The target is a lipocalin-like domain-containing protein from Flavobacterium.

Target sequence: MKKVSILFVSALALGMTFTSCNKDDGDNSSAPVASVEGKWNFNKFSVTQNGVTSPEDNYPNNQEGCSKDFIELKADGIYNEGDYVDSACTLEQTPGTWTKDNNSISLSVDGETQAFEIVSLSTTELKVKATFTEQGTTFTLNVSFTKA

Starting antibody Fv, numbered sequentially along each chain: VH: DVQLQESGPSLVKPSQTLSLTCSVTGDSVTNEYWSWIRKFPGNRLEYMGYVSKSGRTYYNPSLKSRISITRDTSKNQYYLDLNSVTTEDTATYYCANDPFEYWGQGTLVTVSA VL: DIVLTQSPATLSVTPGNSVSLSCRASQSVYFFLHWYQQKSHESPRLLIKAADILASGIPSRFSGSGSGTDFTLSINSVETEDFGMYFCQQSFKRPPTFGGGTKLEIK

Predicted starting complex, target first:
């Protein structure tokens, strides 16, 4: 059974299977100017189920009073993920690797592999989506990041 | 198949450390996230924390710095230490994977003078 | 922390009748809401994951519905082995939290 998270939340209790995002008819516009490499702070989150997308909301696990949780997509496929875990702003970092094939990013972190699709990319904002399937039911998690 | 079994003392004195062991069979302790959950008198369940596949931990802030979750890969076990217990820590303690699909049978720990 | 409020606290039913159990979250948990059964002297058992997905090995008389803040566990034609405690649990925001439970008992 594969564990599923919203990349970044304690959704480990779901056990959902990741599916490829290459079948979505997203905008085919290129974004060759902005690089996906960098440090990206978690910003907004929404869910799509049965073609219906929820209102957007703030990423739920940013610790109040602290800097935002973040991901780092570094050169040479090096990945890091930062999580502020308490009110003292203790930072936990988890290393991993990443690859990119067109608009598909694959992360390998803590023994788990997760894929997501770039929906849009600018010098200040990264929007992604990840699709999960469990027993024929498909969910899409939409996450936005701001450049740190 | 995966089986979990809690073991440890059933009675602990106030101010002492409550220490429990979860023995895992049918899977490696490095292949899952493993958690502790407790059930108080009156049926209130509380998530305590986990240890990840790589050995990193997360703890419920309600337990502050009193909790420690560790593991021993050679014995295929993971552990709960809860420091400075009071009578309010009296509960049935469960080990479980994360997500909570497999549960141990639970062990009642009473904190009493 | 996200508070999950279950109602009713106790539900008495004659076997063969259908029931619905309620779980309400203090803020949206989207579909990250799960249901567990705990019979006397047993460990909790996962019934429903992600609001409406039946867990492996669970009879089809169990179903879940809802999203956001309001969730329902339905048992169609209750059987004698269904009596016990039922808990909801959210996994959207850390720490994961559980509802106070509904006791399903024979009428």
């Amino acid at each position: 059974m594969k564990k599923v998270s919203i990349l970044f939340v304690s959704a480990l209790a779901l056990g959902m299977t990741f599916t490829s995002c290459n079948k979505d008819d997203g905008d085919n516009s290129s974004a060759p100017v902005a690089s996906v490499e960098g440090k990206w702070n978690f910003n907004k989150f929404s869910v799509t189920q049965n073609g219906v997308t929820s209102p957007e909301d703030n990423y739920p696990n940013n610790q109040e009073g602290c800097s935002k949780d973040f991901i780092e997509l570094k050169a040479d496929g090096i990945y890091n993920e930062g999580d502020y875990v308490d009110s003292a702003c203790t930072l936990e970092q988890t290393p991993g690797t990443w690859t990119k094939d067109n608009n598909s990013i694959s992360l390998s972190v803590d023994g788990e592999t997760q894929a997501f699709e770039i929906v849009s990319l600018s010098t200040t904002e990264l929007k992604v989506k990840a699709t999960f399937t469990e027993q024929g039911t498909t969910f899409t998690l939409n996450v936005s990041f701001t450049k740190a | 198949d995966v089986q979990l079994q809690e073991s440890g003392p059933s009675l602990v004195k106030p101010s002492q450390t409550l220490s429990l062991t979860c023995s895992v069979t049918g899977d490696s302790v490095t292949n899952e996230y493993w958690s502790w959950i407790r059930k108080f008198p009156g049926n209130r369940l509380e998530y305590m924390g986990y240890v990840s596949k790589s050995g990193r931990t997360y703890y419920n802030p309600s337990l502050k710095s009193r909790i420690s979750i560790t593991r021993d890969t050679s014995k295929n076990q993971y552990y709960l230490d809860l420091n400075s217990v009071t009578t309010e820590d009296t509960a049935t303690y469960y080990c479980a994977n994360d997500p909570f699909e497999y549960w141990g049978q639970g062990t009642l720990v009473t904190v009493s003078a | 922390d996200i508070v999950l409020t279950q109602s009713p606290a106790t539900l008495s039913v004659t076997p063969g009748n259908s029931v619905s159990l309620s779980c309400r979250a203090s803020q949206s948990v989207y579909f990250f809401l799960h249901w567990y059964q705990q019979k006397s002297h047993e460990s909790p058992r996962l019934l429903i994951k992600a609001a409406d997905i039946l867990a492996s090995g669970i009879p089809s008389r169990f179903s879940g519905s809802g999203s956001g803040t309001d969730f329902t566990l339905s048992i169609n034609s209750v059987e004698t082995e269904d009596f016990g405690m039922y808990f909801c649990q959210q996994s959207f925001k850390r720490p994961p939290t559980f509802g106070g439970g509904t006791k399903l008992e024979i009428k």

All structures here, and all gains, losses and neutral effects, are computed estimates rather than measurements.

Q: VH K53 forms a salt bridge with target E112, and VH P99 rests against target M1, K3, L12 and A13. What do K53S and P99W together do to the predicted strength of the complex?

A: They weaken it in the model. Serine gives up the bridge, tryptophan lies against target L14 and G15, and VH D98 loses a backbone hydrogen bond to target K3. Either edit could be responsible. The start remains the running best.

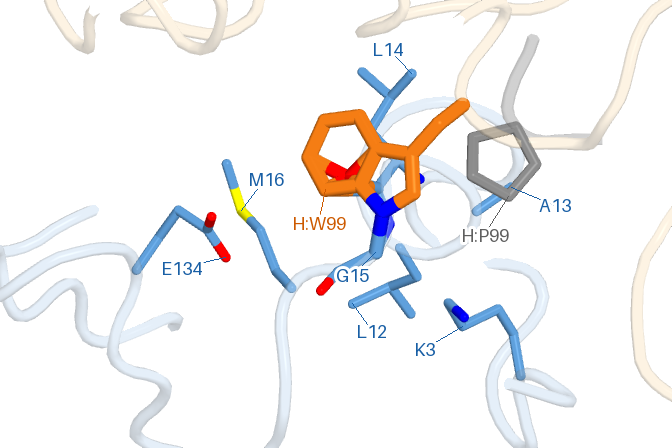
VH P99W near target K3, L14 and G15, with the old side chain gray, the new one orange and target residues blue. Only one of the repeated predictions is pictured each time, with dashes for its possible hydrogen bonds; the text goes by what most predictions agree on, which may be fewer bonds.

Q: VL Y30, in CDR-L1, covers target F45, V47 and S54. Is predicted binding increased, decreased or unchanged by Y30G?

A: Decreased, by prediction. Glycine keeps no steady contact, probably leaving this largely hydrophobic patch uncovered.

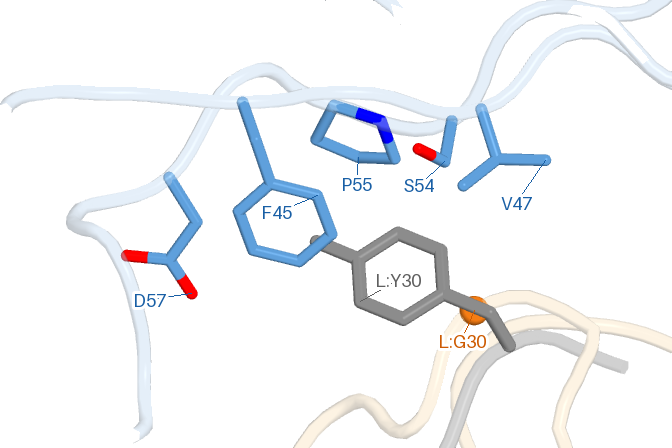
VL Y30G near target F45, V47 and S54.

Q: Does predicted binding survive VL Y30V, a different replacement for that tyrosine?

A: Yes, it is modelled as intact. Valine retains target V47, while VL F32 gains target F8 and V47. A small hydrophobic side chain apparently suffices. Like every neutral variant, this one is not carried forward.

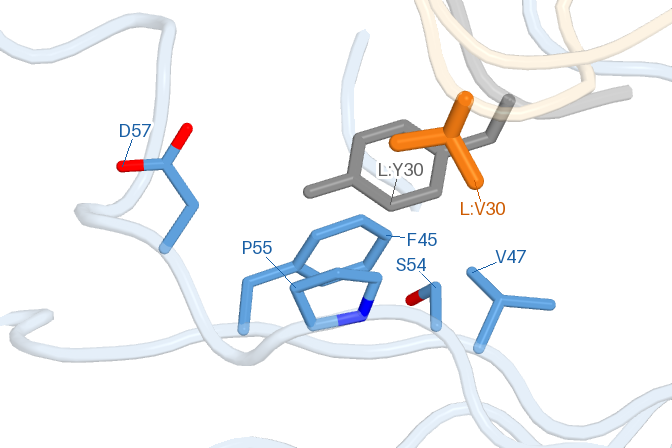
VL Y30V near target F45, V47 and S54.

Q: VL H34 touches target L14. Would H34F be a predicted gain or loss?

A: Neither is expected. Phenylalanine keeps that contact, suggesting that either ring suits the leucine.

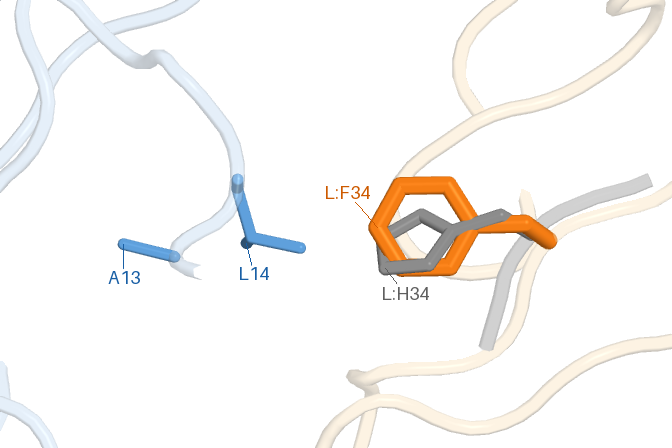
VL H34F near target A13 and L14.

Q: VH P99 meets the target's N-terminal segment, and VL F32 contacts target A11 and L141. Is predicted binding impaired by P99T with F32N?

A: Yes, it is modelled as impaired. Threonine only grazes target K3 and I6, asparagine finds no steady partner, and the pose shifts. Lost hydrophobic packing is a plausible cause, though neither edit is isolated.

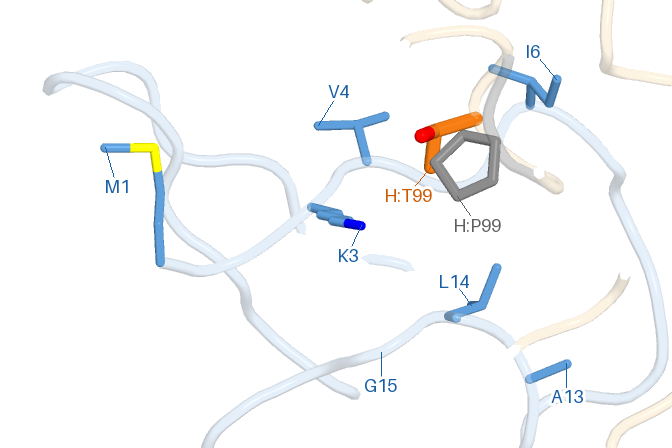
VH P99T near target M1, K3 and I6.

Q: VH E32, in CDR-H1, forms a salt bridge with target K3. Is the E32D variant predicted to be the better binder?

A: No, it is predicted comparable. The shorter acid loses the bridge, while VH R56 gains one with target E92. The original pairing may be dispensable or compensated.

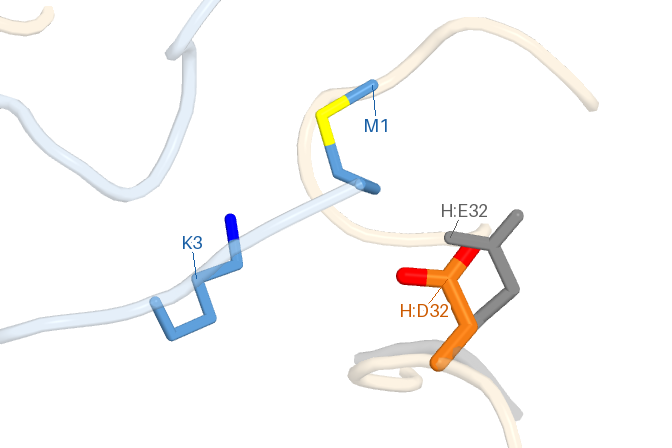
VH E32D near target M1 and K3.

Q: VL F92, in CDR-L3, lies against target F45 and P60. What does F92S do to the complex's predicted strength?

A: Nothing notable in the model. The pose shifts, residue 92 makes a backbone hydrogen bond to target N61, and VL Y30 hydrogen-bonds to target D57. These bonds may offset the missing ring.

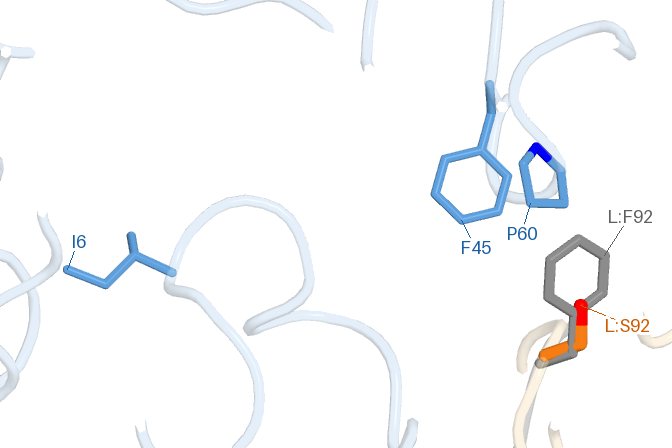
VL F92S near target F45 and P60.

Q: VL F32 contacts target A11 and L141. How would you classify the predicted effect of F32I alone on binding: increased, decreased or unchanged?

A: Predicted binding is decreased. Isoleucine touches target L12 instead, and the pose shifts. Hydrophobicity alone seems insufficient, and the branched shape may fit poorly.

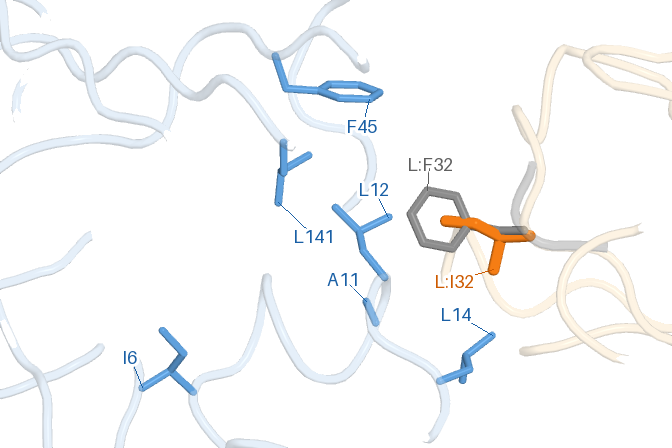
VL F32I near target A11, L12 and L141.

Q: VL L54 makes a backbone hydrogen bond to target Q135, and VL S91 brushes target S10, A11 and A13. Does predicted binding survive L54R with S91D?

A: Yes, and it is predicted to improve. Arginine keeps the backbone bond, aspartate has no steady contact, and some contacts with the target's N-terminal segment disappear. The contacts do not explain the gain. Both edits enter the running best.

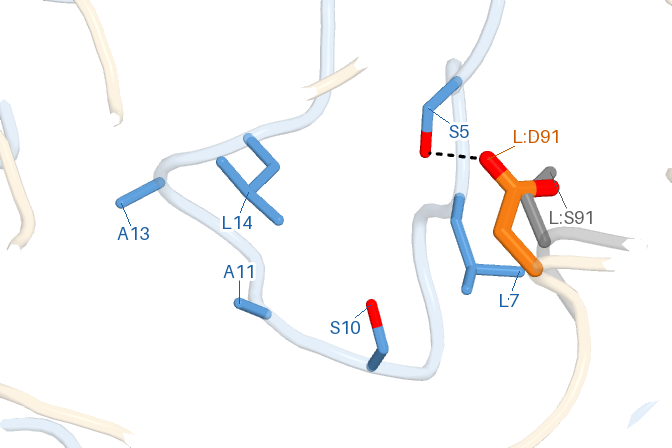
VL S91D near target S10, A11 and A13.

Q: In the running best, VH Y33 hydrogen-bonds to target D110, and VL K93 touches target P60. Would Y33N with K93V be a predicted gain or loss?

A: A large predicted loss. Valine still touches P60, but asparagine loses steady contact, the pose shifts, and VH K53 and S54 lose contacts with D110. Removing the tyrosine is the likelier cause, although the pairing leaves that uncertain.

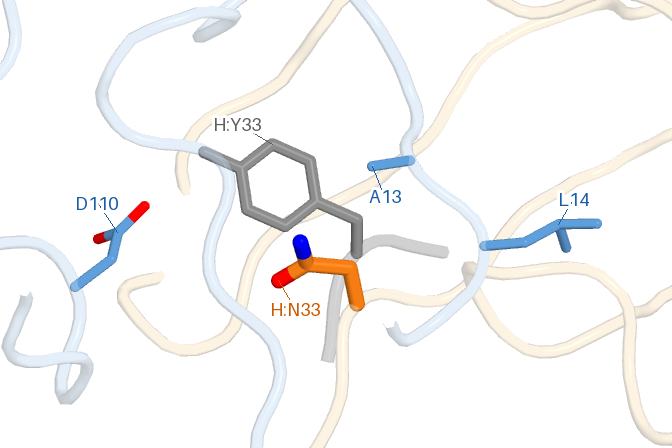
VH Y33N near target A13, L14 and D110.

Q: VH S54, in CDR-H2, hydrogen-bonds to target D110 through both backbone and side chain. Is predicted binding impaired by S54P?

A: Yes, the model finds it impaired. Proline still touches D110, but both bonds vanish and the pose shifts. With neither a backbone NH nor a hydroxyl, it is probably a poor partner for the carboxylate.

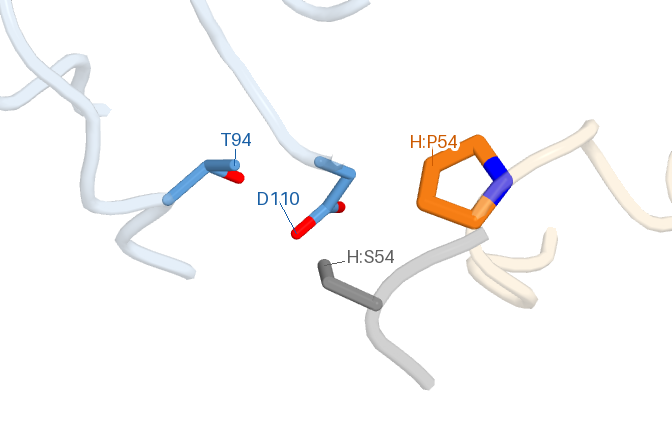
VH S54P near target T94 and D110.

Q: VH Y58, also in CDR-H2, only skims target V85. Is the Y58R variant predicted to be the better binder?

A: Yes, it is predicted better. Arginine forms salt bridges with target D83 and E92, and as the pose shifts, VL R94 gains one with target D69. A long, positive side chain likely suits this acidic surface. Y58R joins the running best.

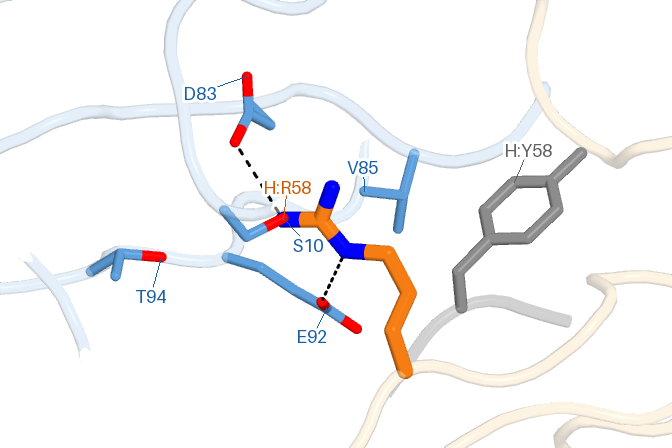
VH Y58R near target D83, V85 and E92.

Q: VH P99, in CDR-H3, now contacts target M1 and K3. What does P99E do to the predicted strength of the complex?

A: Nothing notable is predicted. Glutamate stays against K3 without forming a salt bridge. Proline therefore seems replaceable here, which cautions against blaming its removal for the earlier paired losses.

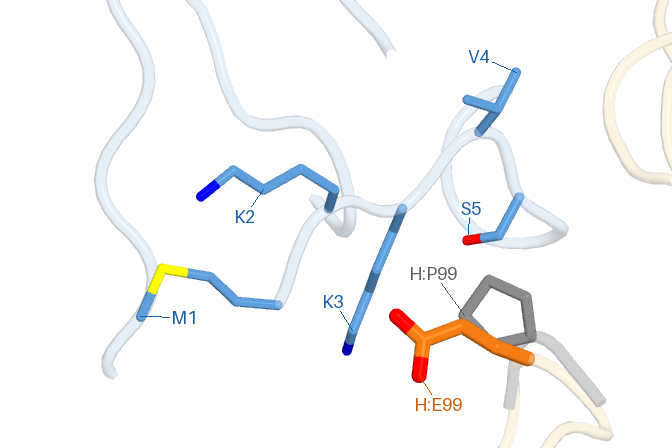
VH P99E near target M1 and K3.

Q: VL F92 still lies against target F45 and P60. Does F92V leave predicted binding increased, decreased or unchanged?

A: Increased, by prediction. Valine keeps P60 and adds a backbone hydrogen bond to target N61, while VL F31 gains target Q49 and VL F32 gains target V47. Serine made the same bond in an earlier background but lost P60, so being compact yet hydrophobic may be what helps. F92V joins the running best.

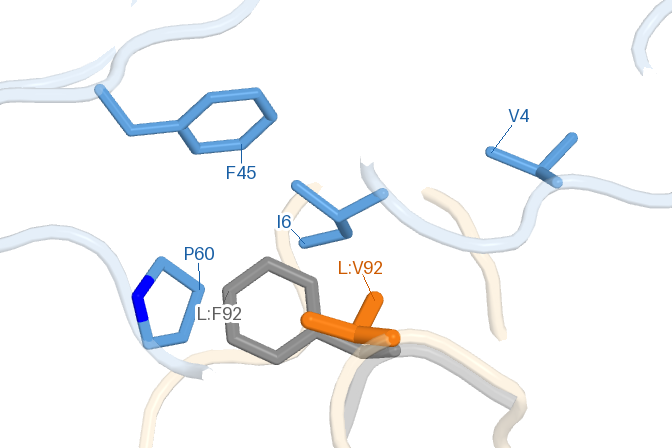
VL F92V near target F45 and P60.

Q: VL F32 now covers target V47, F139 and L141, and VL A50 touches target F139. Does predicted binding survive F32M with A50L?

A: Yes, it is expected to stay intact. Methionine moves to target V9, leucine contacts target E134 and F139, and VL F31 gains target F132 and L141. The neighbours may make up for the lost ring.

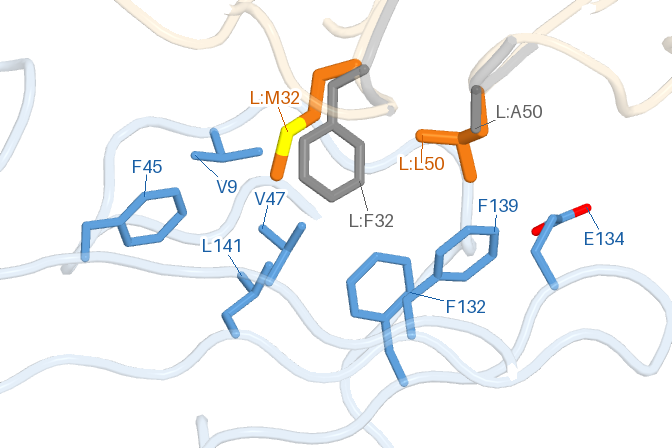
VL F32M and A50L near target V9, V47, F139 and L141.

Q: VH K53 pairs with target E112. VH R56 pairs with target D110, touches target T94 and P95, and hydrogen-bonds to the backbone of target Q93. Would K53R with R56M be a predicted gain or loss?

A: Neither, by prediction. R53 forms salt bridges with both D110 and E112, while methionine merely rests against T94 and D110. One arginine plausibly takes over from the other.

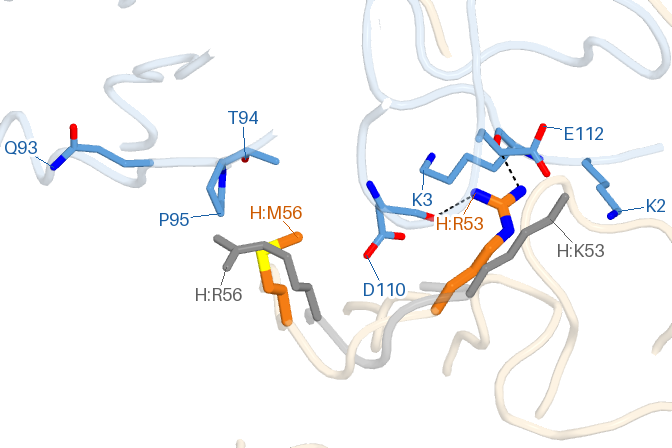
VH K53R and R56M near target T94, D110 and E112.

The overall best carries VH Y58R and VL L54R, S91D and F92V. It is predicted to bind far better than the start, with a confidently modelled interface.

Final sequence: VH: DVQLQESGPSLVKPSQTLSLTCSVTGDSVTNEYWSWIRKFPGNRLEYMGYVSKSGRTRYNPSLKSRISITRDTSKNQYYLDLNSVTTEDTATYYCANDPFEYWGQGTLVTVSA VL: DIVLTQSPATLSVTPGNSVSLSCRASQSVYFFLHWYQQKSHESPRLLIKAADIRASGIPSRFSGSGSGTDFTLSINSVETEDFGMYFCQQDVKRPPTFGGGTKLEIK

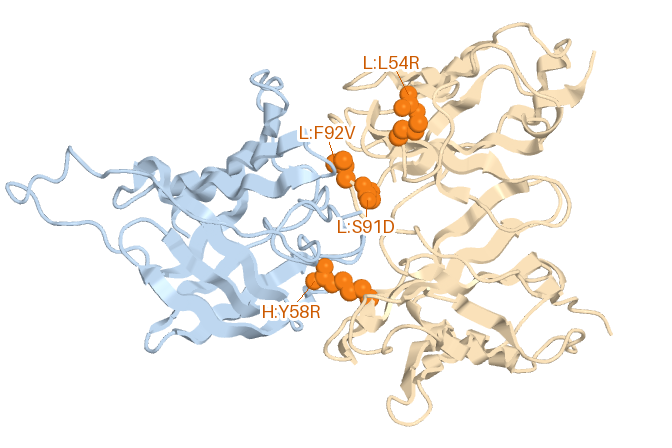
The whole final complex, with the target pale blue, the binder pale orange and side chains that differ from the start as orange spheres.

The predictions favor positive charge in CDR-H2: arginine at VH 58 for target D83 and E92, and basic residues around VH 53 and 56 for target D110 and E112. VL R94 and K49 add salt bridges to target D69 and E134. Near D110, the models favor keeping a hydrogen-bond donor at VH 54 and, less certainly, tyrosine at VH 33.

For the target's hydrophobic patch of F45, V47, F139 and L141, they favor nonpolar cover from VL 30 to 32, aromatic in the best design. Beside target P60 and N61, they favor a compact hydrophobic residue at VL 92. VL R54 and D91 are supported only as a pair, and individual contacts with the target's N-terminal segment appear negotiable. The single edits they advise avoiding are glycine at VL 30, isoleucine at VL 32 and proline at VH 54.